Engineer: The target is the chaperone protein IpgC from Alphaproteobacteria, and the binder is a nanobody.

Target sequence: MSILDFEWTAVSKAGGAIEQLLPVLDNMFESLKEQGVLDDSTHSALRSGILPKFALSISDAELERRLREGYDFLCVGDVGKAAVSFERLCRLDPLEGRYLYALSTTFQIRGQFEVAAKLYVMSIALGVGGADPHVRLGECLMASNEFSEAKDVLDHAIELAGSDPAQSVAERRARKLRTIVSGKVLAS

Starting nanobody: QVQLQESGGGLVQAGGSLRLSCTTSGFVYGDIIVSWFRQAPGEEREFVGAIDTADGDTDYADSVKGRFTISRDNAKNTFYLQMNSLKTEDTAVYYCAANLGGSSNRAEDYFYWGQGTQVTVSS

Computed backbone of the complex, before any changes:
């Protein structure tokens, strides 16, 4: 079984409508919760849409500051504190894909590729655009020997980057990885 | 503490060359993307080029391809923007910016910025 059961297929074909993706997100959240990532209260907030950031009156500027703080921890190599920072952000707003993206990077760095891949898929489903989350997802799939699915994700990354000329760096990385993956798929 | 610092800006005549430096500090972890942006008065920040430290691959805006080159000094965590065949339209404040593992040509995708260095190209 792929580390991404059918989640990537569902997200890649949905065309961006969040209502069509809520069942997929709910299943992925349940799976992550079973693995000790994200908690019941965060999952409940996703289902209800009643976001703790509003109840606590936390401003957008403060949320951005906390996001920056988490990335500062990553830059100095404190992945644990970065993960705590991003987990707290996800609890405040489980519908903000940027927080899931950030959290996923901490799991990828720690070699927890299944968790990272699921979080990257969720971040894409929640509107984190462009090729970067697809490249990250492809890397996690390659590290997990899911070469056929990695090929499909990287093809998608290349298509997205090509439609947005501001992403030429990401396109080049995706094409390089795609070449490596093609060799792996043919050999299997 | 993560910091980026640009240097090497100044006044240069059209057709001339200039090399900018971006010194990075506090980046302990992993592969980063270092990018150069520029901003002329009254304009939005414009992507100039980027280097992926994982493999040294570079990319450039069409307006500077063939004239500008990005390179890295691994021993010092210093990145260079070599600008040749300068034109008056290259006049701008030049910024280096950094991101962890993801990159794009859009300034809003970067969290870490230098203070900028002025480049003025006279006719």
């Amino acid at each position: 079984m792929s580390i991404l059961d059918f989640e990537w297929t569902a997200v890649s074909k949905a065309g961006g409508a969040i209502e069509q993706l809520l069942p997929v997100l709910d299943n992925m959240f349940e799976s992550l919760k079973e693995q000790g990532v994200l908690d019941d209260s965060t999952h409940s907030a996703l289902r209800s849409g009643i976001l703790p950031k509003f109840a606590l009156s936390i401003s957008d500027a403060e949320l951005e500051r906390r996001l920056r703080e988490g990335y500062d921890f990553l830059c100095v190599g404190d992945v644990g504190k970065a993960a705590v920072s991003f987990e707290r952000l996800c609890r405040l707003d489980p519908l903000e894909g940027r927080y899931l993206y950030a959290l996923s990077t901490t799991f990828q760095i720690r070699g927890q590729f299944e968790v990272a891949a699921k979080l990257y898929v969720m971040s894409i489903a929640l509107g984190v655009g462009g090729a970067d989350p697809h490249v990250r997802l492809g890397e996690c799939l390659m590290a997990s020997n899911e070469f056929s699915e990695a090929k499909d994700v990287l093809d998608h990354a290349i298509e997205l980057a090509g439609s947005d000329p501001a992403q030429s760096v990401a396109e080049r990385r995706a094409r390089k990885l795609r070449t490596i993956v093609s060799g792996k798929v043919l050999a299997s | 503490q993560v910091q980026l610092q640009e240097s090497g800006g100044g006044l240069v005549q059209a057709g001339g060359s200039l090399r900018l430096s971006c010194t990075t500090s506090g980046f302990v972890y992993g592969d980063i993307i270092v990018s150069w942006f520029r901003q002329a008065p009254g304009e939005e920040r414009e992507f100039v080029g980027a280097i992926d430290t994982a493999d040294g691959d570079t990319d450039y805006a069409d307006s500077v391809k063939g004239r500008f080159t990005i390179s890295r000094d691994n021993a010092k965590n210093t990145f260079y923007l070599q600008m040749n065949s300068l034109k008056t339209e290259d006049t701008a404040v030049y910024y280096c910016a950094a991101n962890l593992g993801g990159s794009s040509n859009r300034a809003e995708d970067y969290f870490y910025w230098g203070q900028g260095t002025q480049v003025t190209v006279s006719s």

Where do they meet?

Analyst: On several helices and the loops beside them. Numbering each chain sequentially, the target offers a largely nonpolar patch around Y71, L74, C75 and I109, a loop around A166, and charged residues including D132, R136, R172, R173 and K176. All structures and binding effects here are computed and would need confirming by experiment.

Engineer: Is G102→E/N105→F/F111→A a tighter or looser binder than the start?

Analyst: Looser, by prediction. Originally, binder N105 hydrogen-bonds to the backbone of target P165 and A166, binder F111 rests against target L67, R68 and Y71, and binder G102 only grazes the surface. The variant cannot be placed reliably, and no single mutation can be blamed.

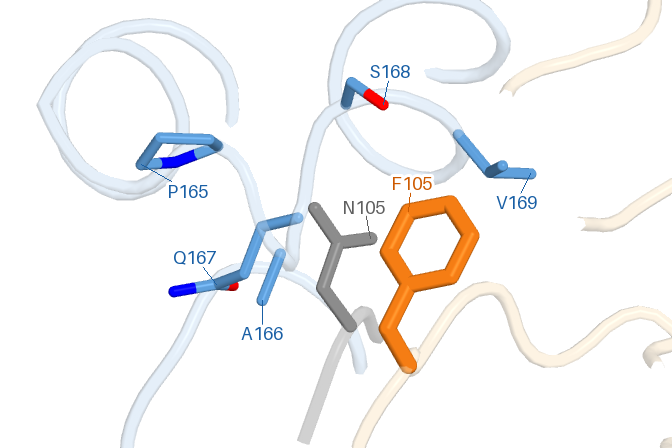
N105→F beside target P165 to V169, with the old side chain gray, the new one orange and target residues blue. Throughout, dashed lines are the polar contacts of just the one model drawn; only those that persist from model to model count as bonds in the text.

Engineer: Would D55→G bind less well than the start?

Analyst: Yes, it is expected to. Binder D55 forms a salt bridge with target K176, which glycine cannot make. That loss is a plausible cause, though the variant's pose is uncertain.

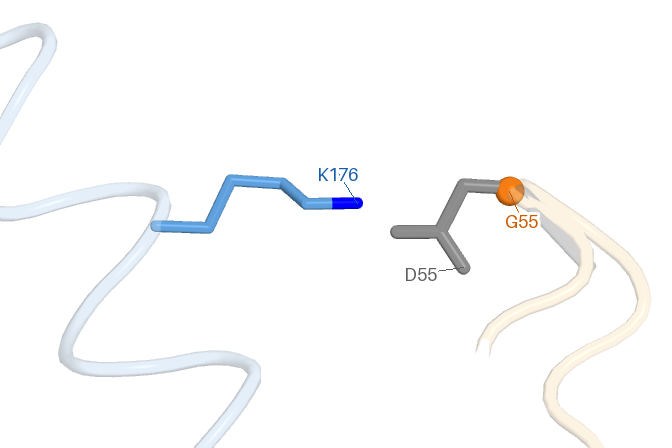
D55→G laid onto the earlier design's pose, beside target K176.

Engineer: Explain what S104→W does.

Analyst: It impairs predicted binding. The binder's serine just brushes target D132, A166 and Q167. Tryptophan may be too bulky there, but there is no dependable structure to show it.

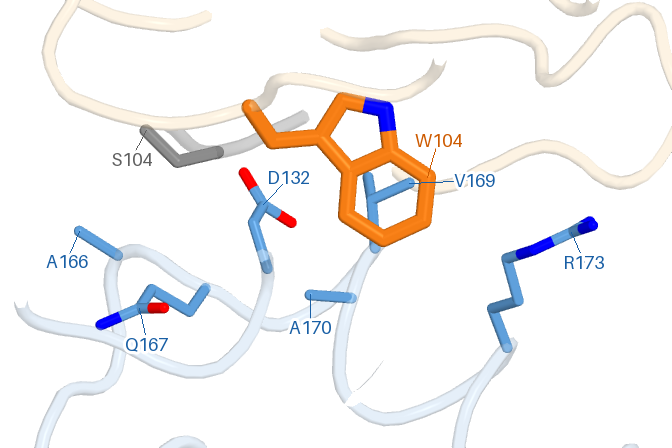
S104→W laid onto the earlier design's pose, near target D132, A166 and Q167.

Engineer: How does G101→F affect recognition of the target?

Analyst: Predicted recognition improves greatly, making this the best design so far. The CDR3 glycine offers only a backbone hydrogen bond to target R136. Phenylalanine lies against target L74, T105, I109 and R136, while its backbone bonds to target Y101. It probably fills a mostly nonpolar space, outweighing some packing lost by binder D59 and Y112.

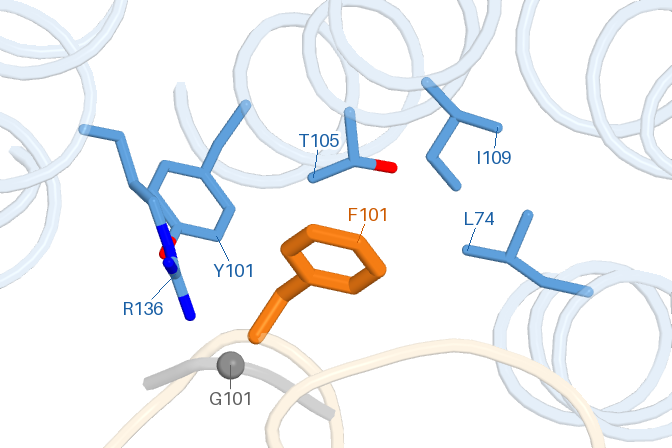
G101→F among target L74, Y101, T105, I109 and R136.

Engineer: Building on that design, is F101→R tighter or looser?

Analyst: Looser in the model, so phenylalanine stays. Arginine gains a salt bridge to target E139 and a hydrogen bond to Q108, but loses target L74 and I109 and sits near the positive R136. Lost nonpolar contact and repulsion likely outweigh the new bonds.

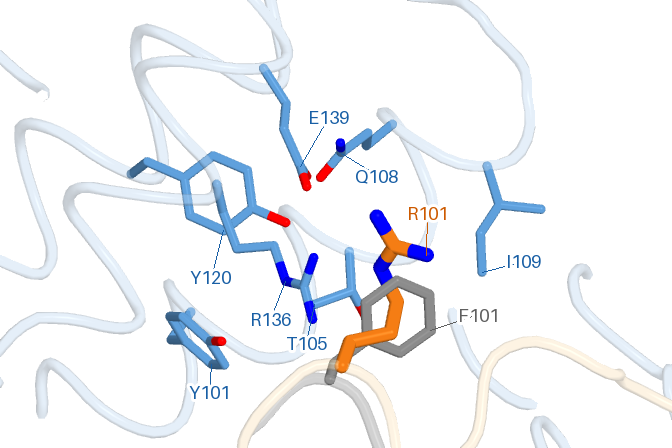
F101→R near target Q108, R136 and E139.

Engineer: Would F27→L/S103→Y/N105→R bind less well than the best design so far?

Analyst: Yes, far less well, the prediction says. Beforehand, binder F27 touches target C75, binder S103 hydrogen-bonds to target D132, and binder N105 holds the target's A166 loop. The larger CDR3 residues may crowd the interface, but no trustworthy pose emerges and the mutations' effects cannot be separated.

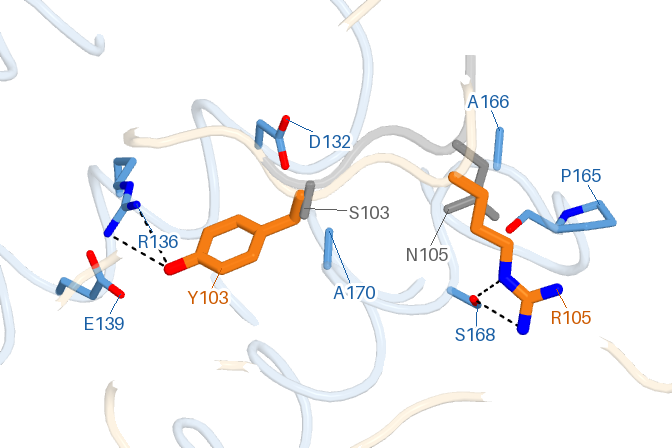
N105→R and S103→Y near target D132, R136, A166 and A170.

Engineer: What does F101→I do to binding?

Analyst: It weakens computed binding. Isoleucine keeps the backbone bond and touches target Y71 and Y101, but gives up packing against L74, T105, I109 and R136. Being hydrophobic seems insufficient without the ring's reach and shape.

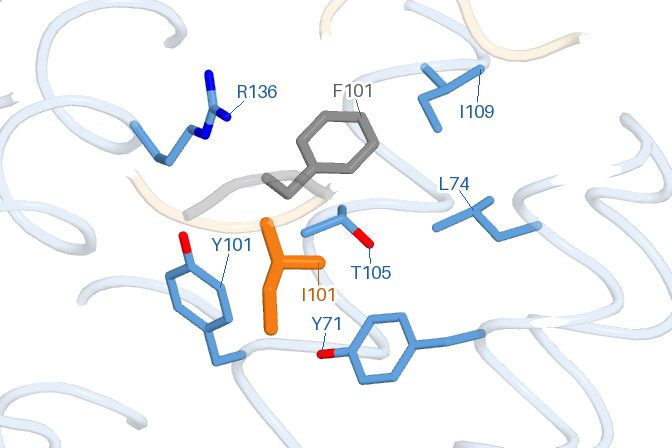
F101→I among target Y71, L74, Y101 and I109.

Engineer: Help me understand how Y29→W/D59→G/F101→W affects recognition.

Analyst: Modelled recognition suffers. Binder position 29 loses its hold on target G77, V79 and I109. Removing binder D59 costs a hydrogen bond to target S168 and a salt bridge to R172. Binder W101 still meets target T105, I109 and R136, though not L74. With these changes combined, tryptophan at 101 cannot be judged alone.

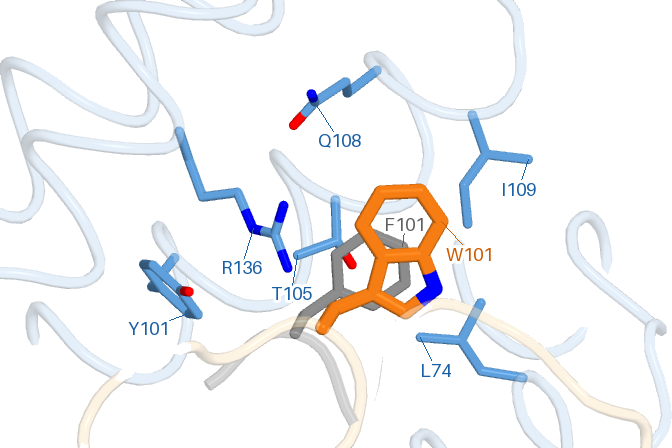
F101→W among target L74, T105, I109 and R136.

Engineer: Is N105→P tighter or looser than the best design so far?

Analyst: Much looser, as predicted. Binder N105 makes a backbone-to-backbone hydrogen bond with target A166 and also bonds to P165 and S168. Proline lacks a backbone NH and restricts the loop's shape, either of which could disrupt this arrangement. The variant's own placement is unresolved.

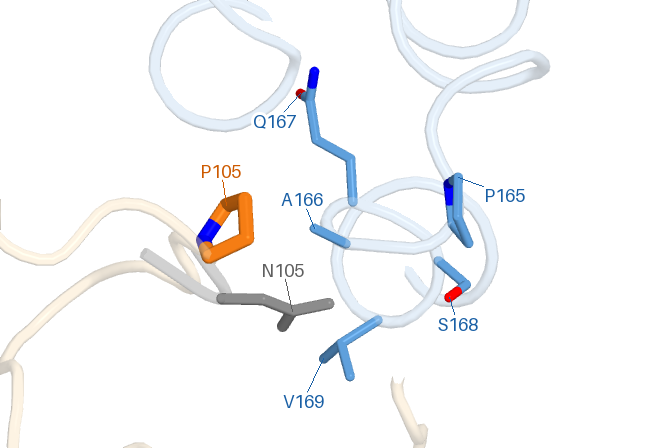
N105→P beside target P165, A166 and S168.

Engineer: Would S103→N bind less well?

Analyst: Yes, predicted binding is far weaker. Yet asparagine keeps serine's bonds to target D132 and its packing against V169 and A170, and adds a backbone bond to A170. Binder F111 loses a backbone bond to target R68, but the contacts don't explain so large a drop.

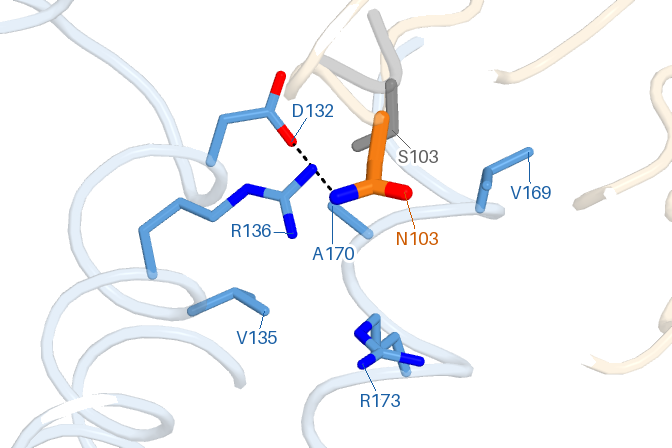
S103→N near target D132, V169 and A170.

Engineer: Explain what V28→F does.

Analyst: It leaves expected binding about unchanged, so valine stays. In CDR1, either residue bonds backbone to backbone with target C75 and rests against V76 and G77.

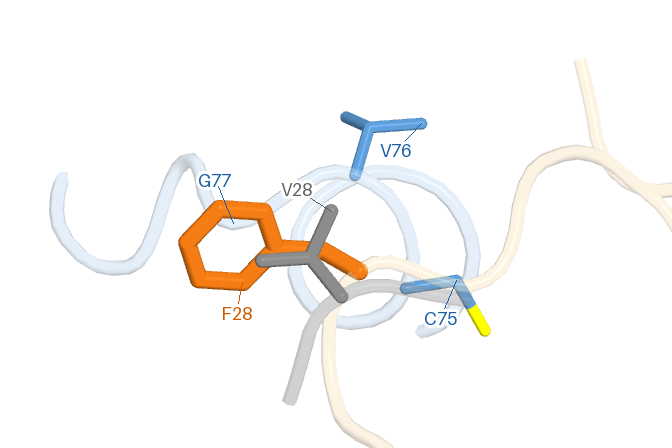
V28→F beside target C75, V76 and G77.

Engineer: What is the effect of I33→V on recognition?

Analyst: It looks essentially the same in the model, and isoleucine is retained. The shorter side chain largely withdraws from target R173, while binder S103 gains contact with that arginine, perhaps compensating.

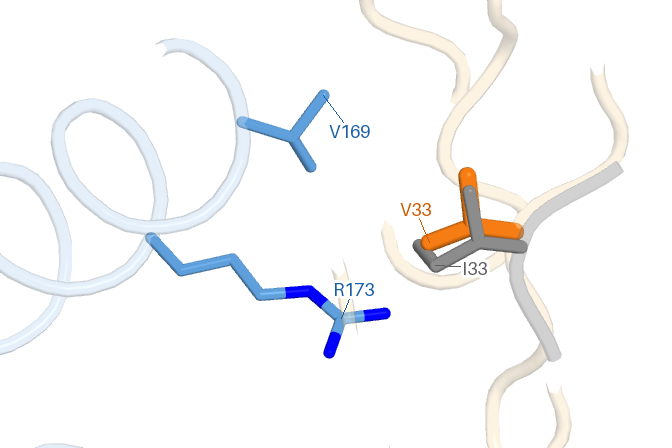
I33→V near target V169 and R173.

Engineer: Is V28→W tighter or looser?

Analyst: Neither; predicted affinity roughly matches the best design so far. Tryptophan repeats valine's contacts with target C75, V76 and G77, finding no new partner for its larger ring.

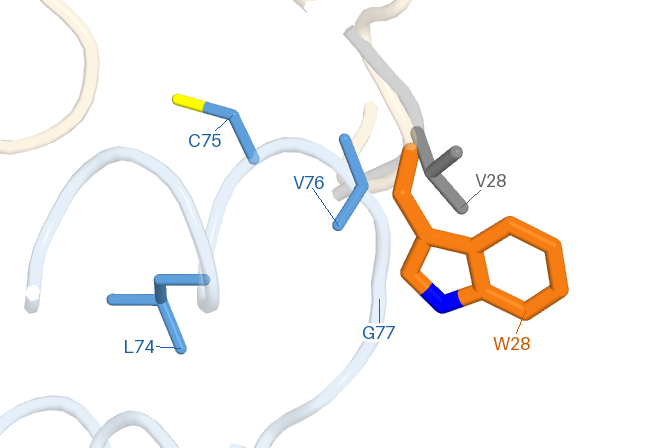
V28→W beside target L74 to G77.

Engineer: Would V28→Y bind less well?

Analyst: No, it is expected to bind about as well, and valine remains. Tyrosine keeps the backbone bond and leans on target C75 and V76 instead of V76 and G77. The backbone seems to matter more here than the side chain.

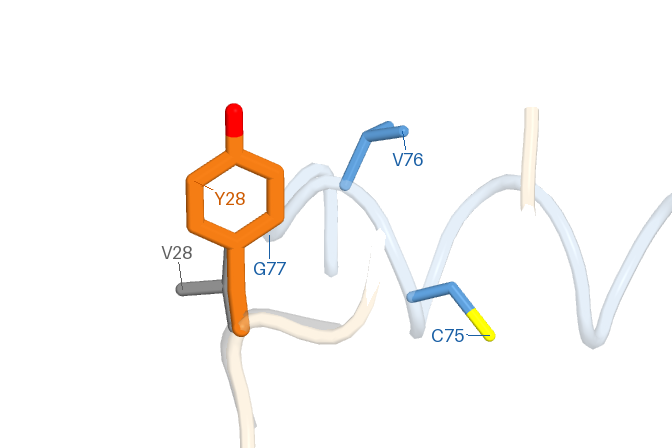
V28→Y beside target C75, V76 and G77.

Engineer: What does N105→L do to binding?

Analyst: It greatly enhances predicted binding and is carried forward alongside binder F101. Leucine gives up asparagine's hydrogen bonds to target P165 and S168, keeps the backbone bond and packing with A166, and adds contact with V169. Covering these nonpolar side chains appears more valuable than polar bonds that compete with water.

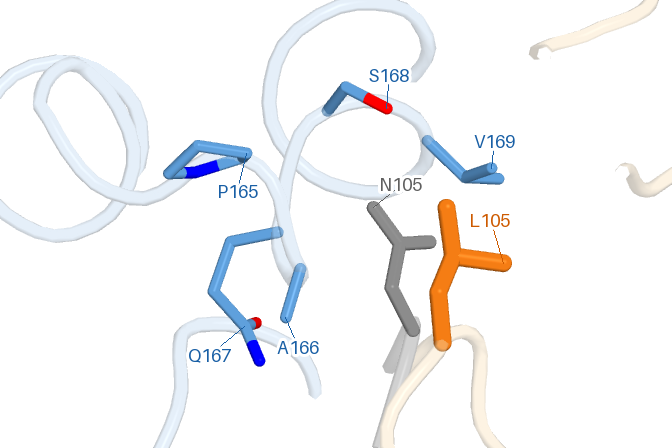
N105→L beside target P165, A166, S168 and V169.

Engineer: On that design, how does G30→D/T53→V/L100→V affect recognition?

Analyst: Computed recognition improves, and all three are kept. Binder positions 30 and 53 have no stable target contact before or after. Binder V100 touches target Y71 as well as leucine's partner, C75. Elsewhere, binder D31 gains salt bridges to target R136 and R173, and binder F101 gains packing against target I109. The loops may settle differently, but no one mutation can take the credit.

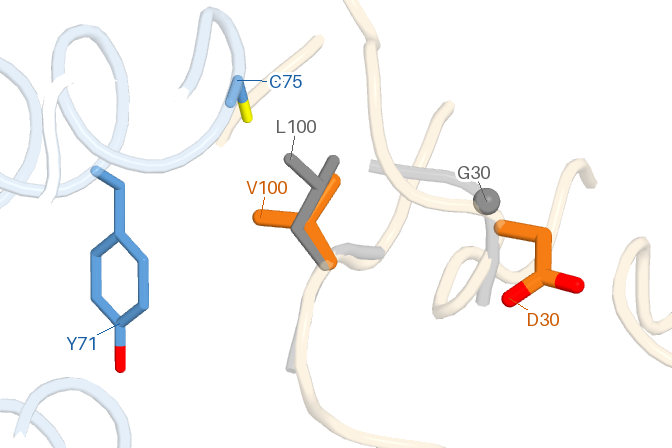
L100→V and G30→D, with target Y71 and C75.

Engineer: Which design ranks best overall?

Analyst: The one carrying G30→D/T53→V/L100→V/G101→F/N105→L. It is predicted to bind far better than the start, with a confidently modelled interface.

Its sequence: QVQLQESGGGLVQAGGSLRLSCTTSGFVYDDIIVSWFRQAPGEEREFVGAIDVADGDTDYADSVKGRFTISRDNAKNTFYLQMNSLKTEDTAVYYCAANVFGSSLRAEDYFYWGQGTQVTVSS

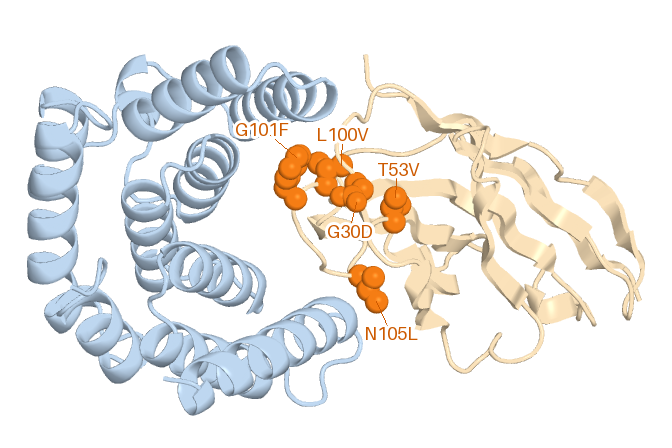
The whole final complex, with the target pale blue, the binder pale orange and side chains that differ from the start as orange spheres.

Engineer: What does this target want from a binder?

Analyst: The predictions favor nonpolar anchors in CDR3: phenylalanine at 101 against target Y71, L74 and I109, and leucine at 105 against target A166 and V169, with its backbone bond intact. Between them, they favor serine at 103, bonded to target D132. Binder F27, Y29, V100, F111 and Y112 cover the surface around target Y71, C75 and I109, while binder aspartates 31, 52, 55, 57 and 59 pair with target R136, R172, R173 and K176. Binder position 28 tolerates aromatic rings without benefiting from them.

They disfavor arginine or isoleucine at binder position 101, asparagine at 103, tryptophan at 104, proline at 105 and glycine in place of D55.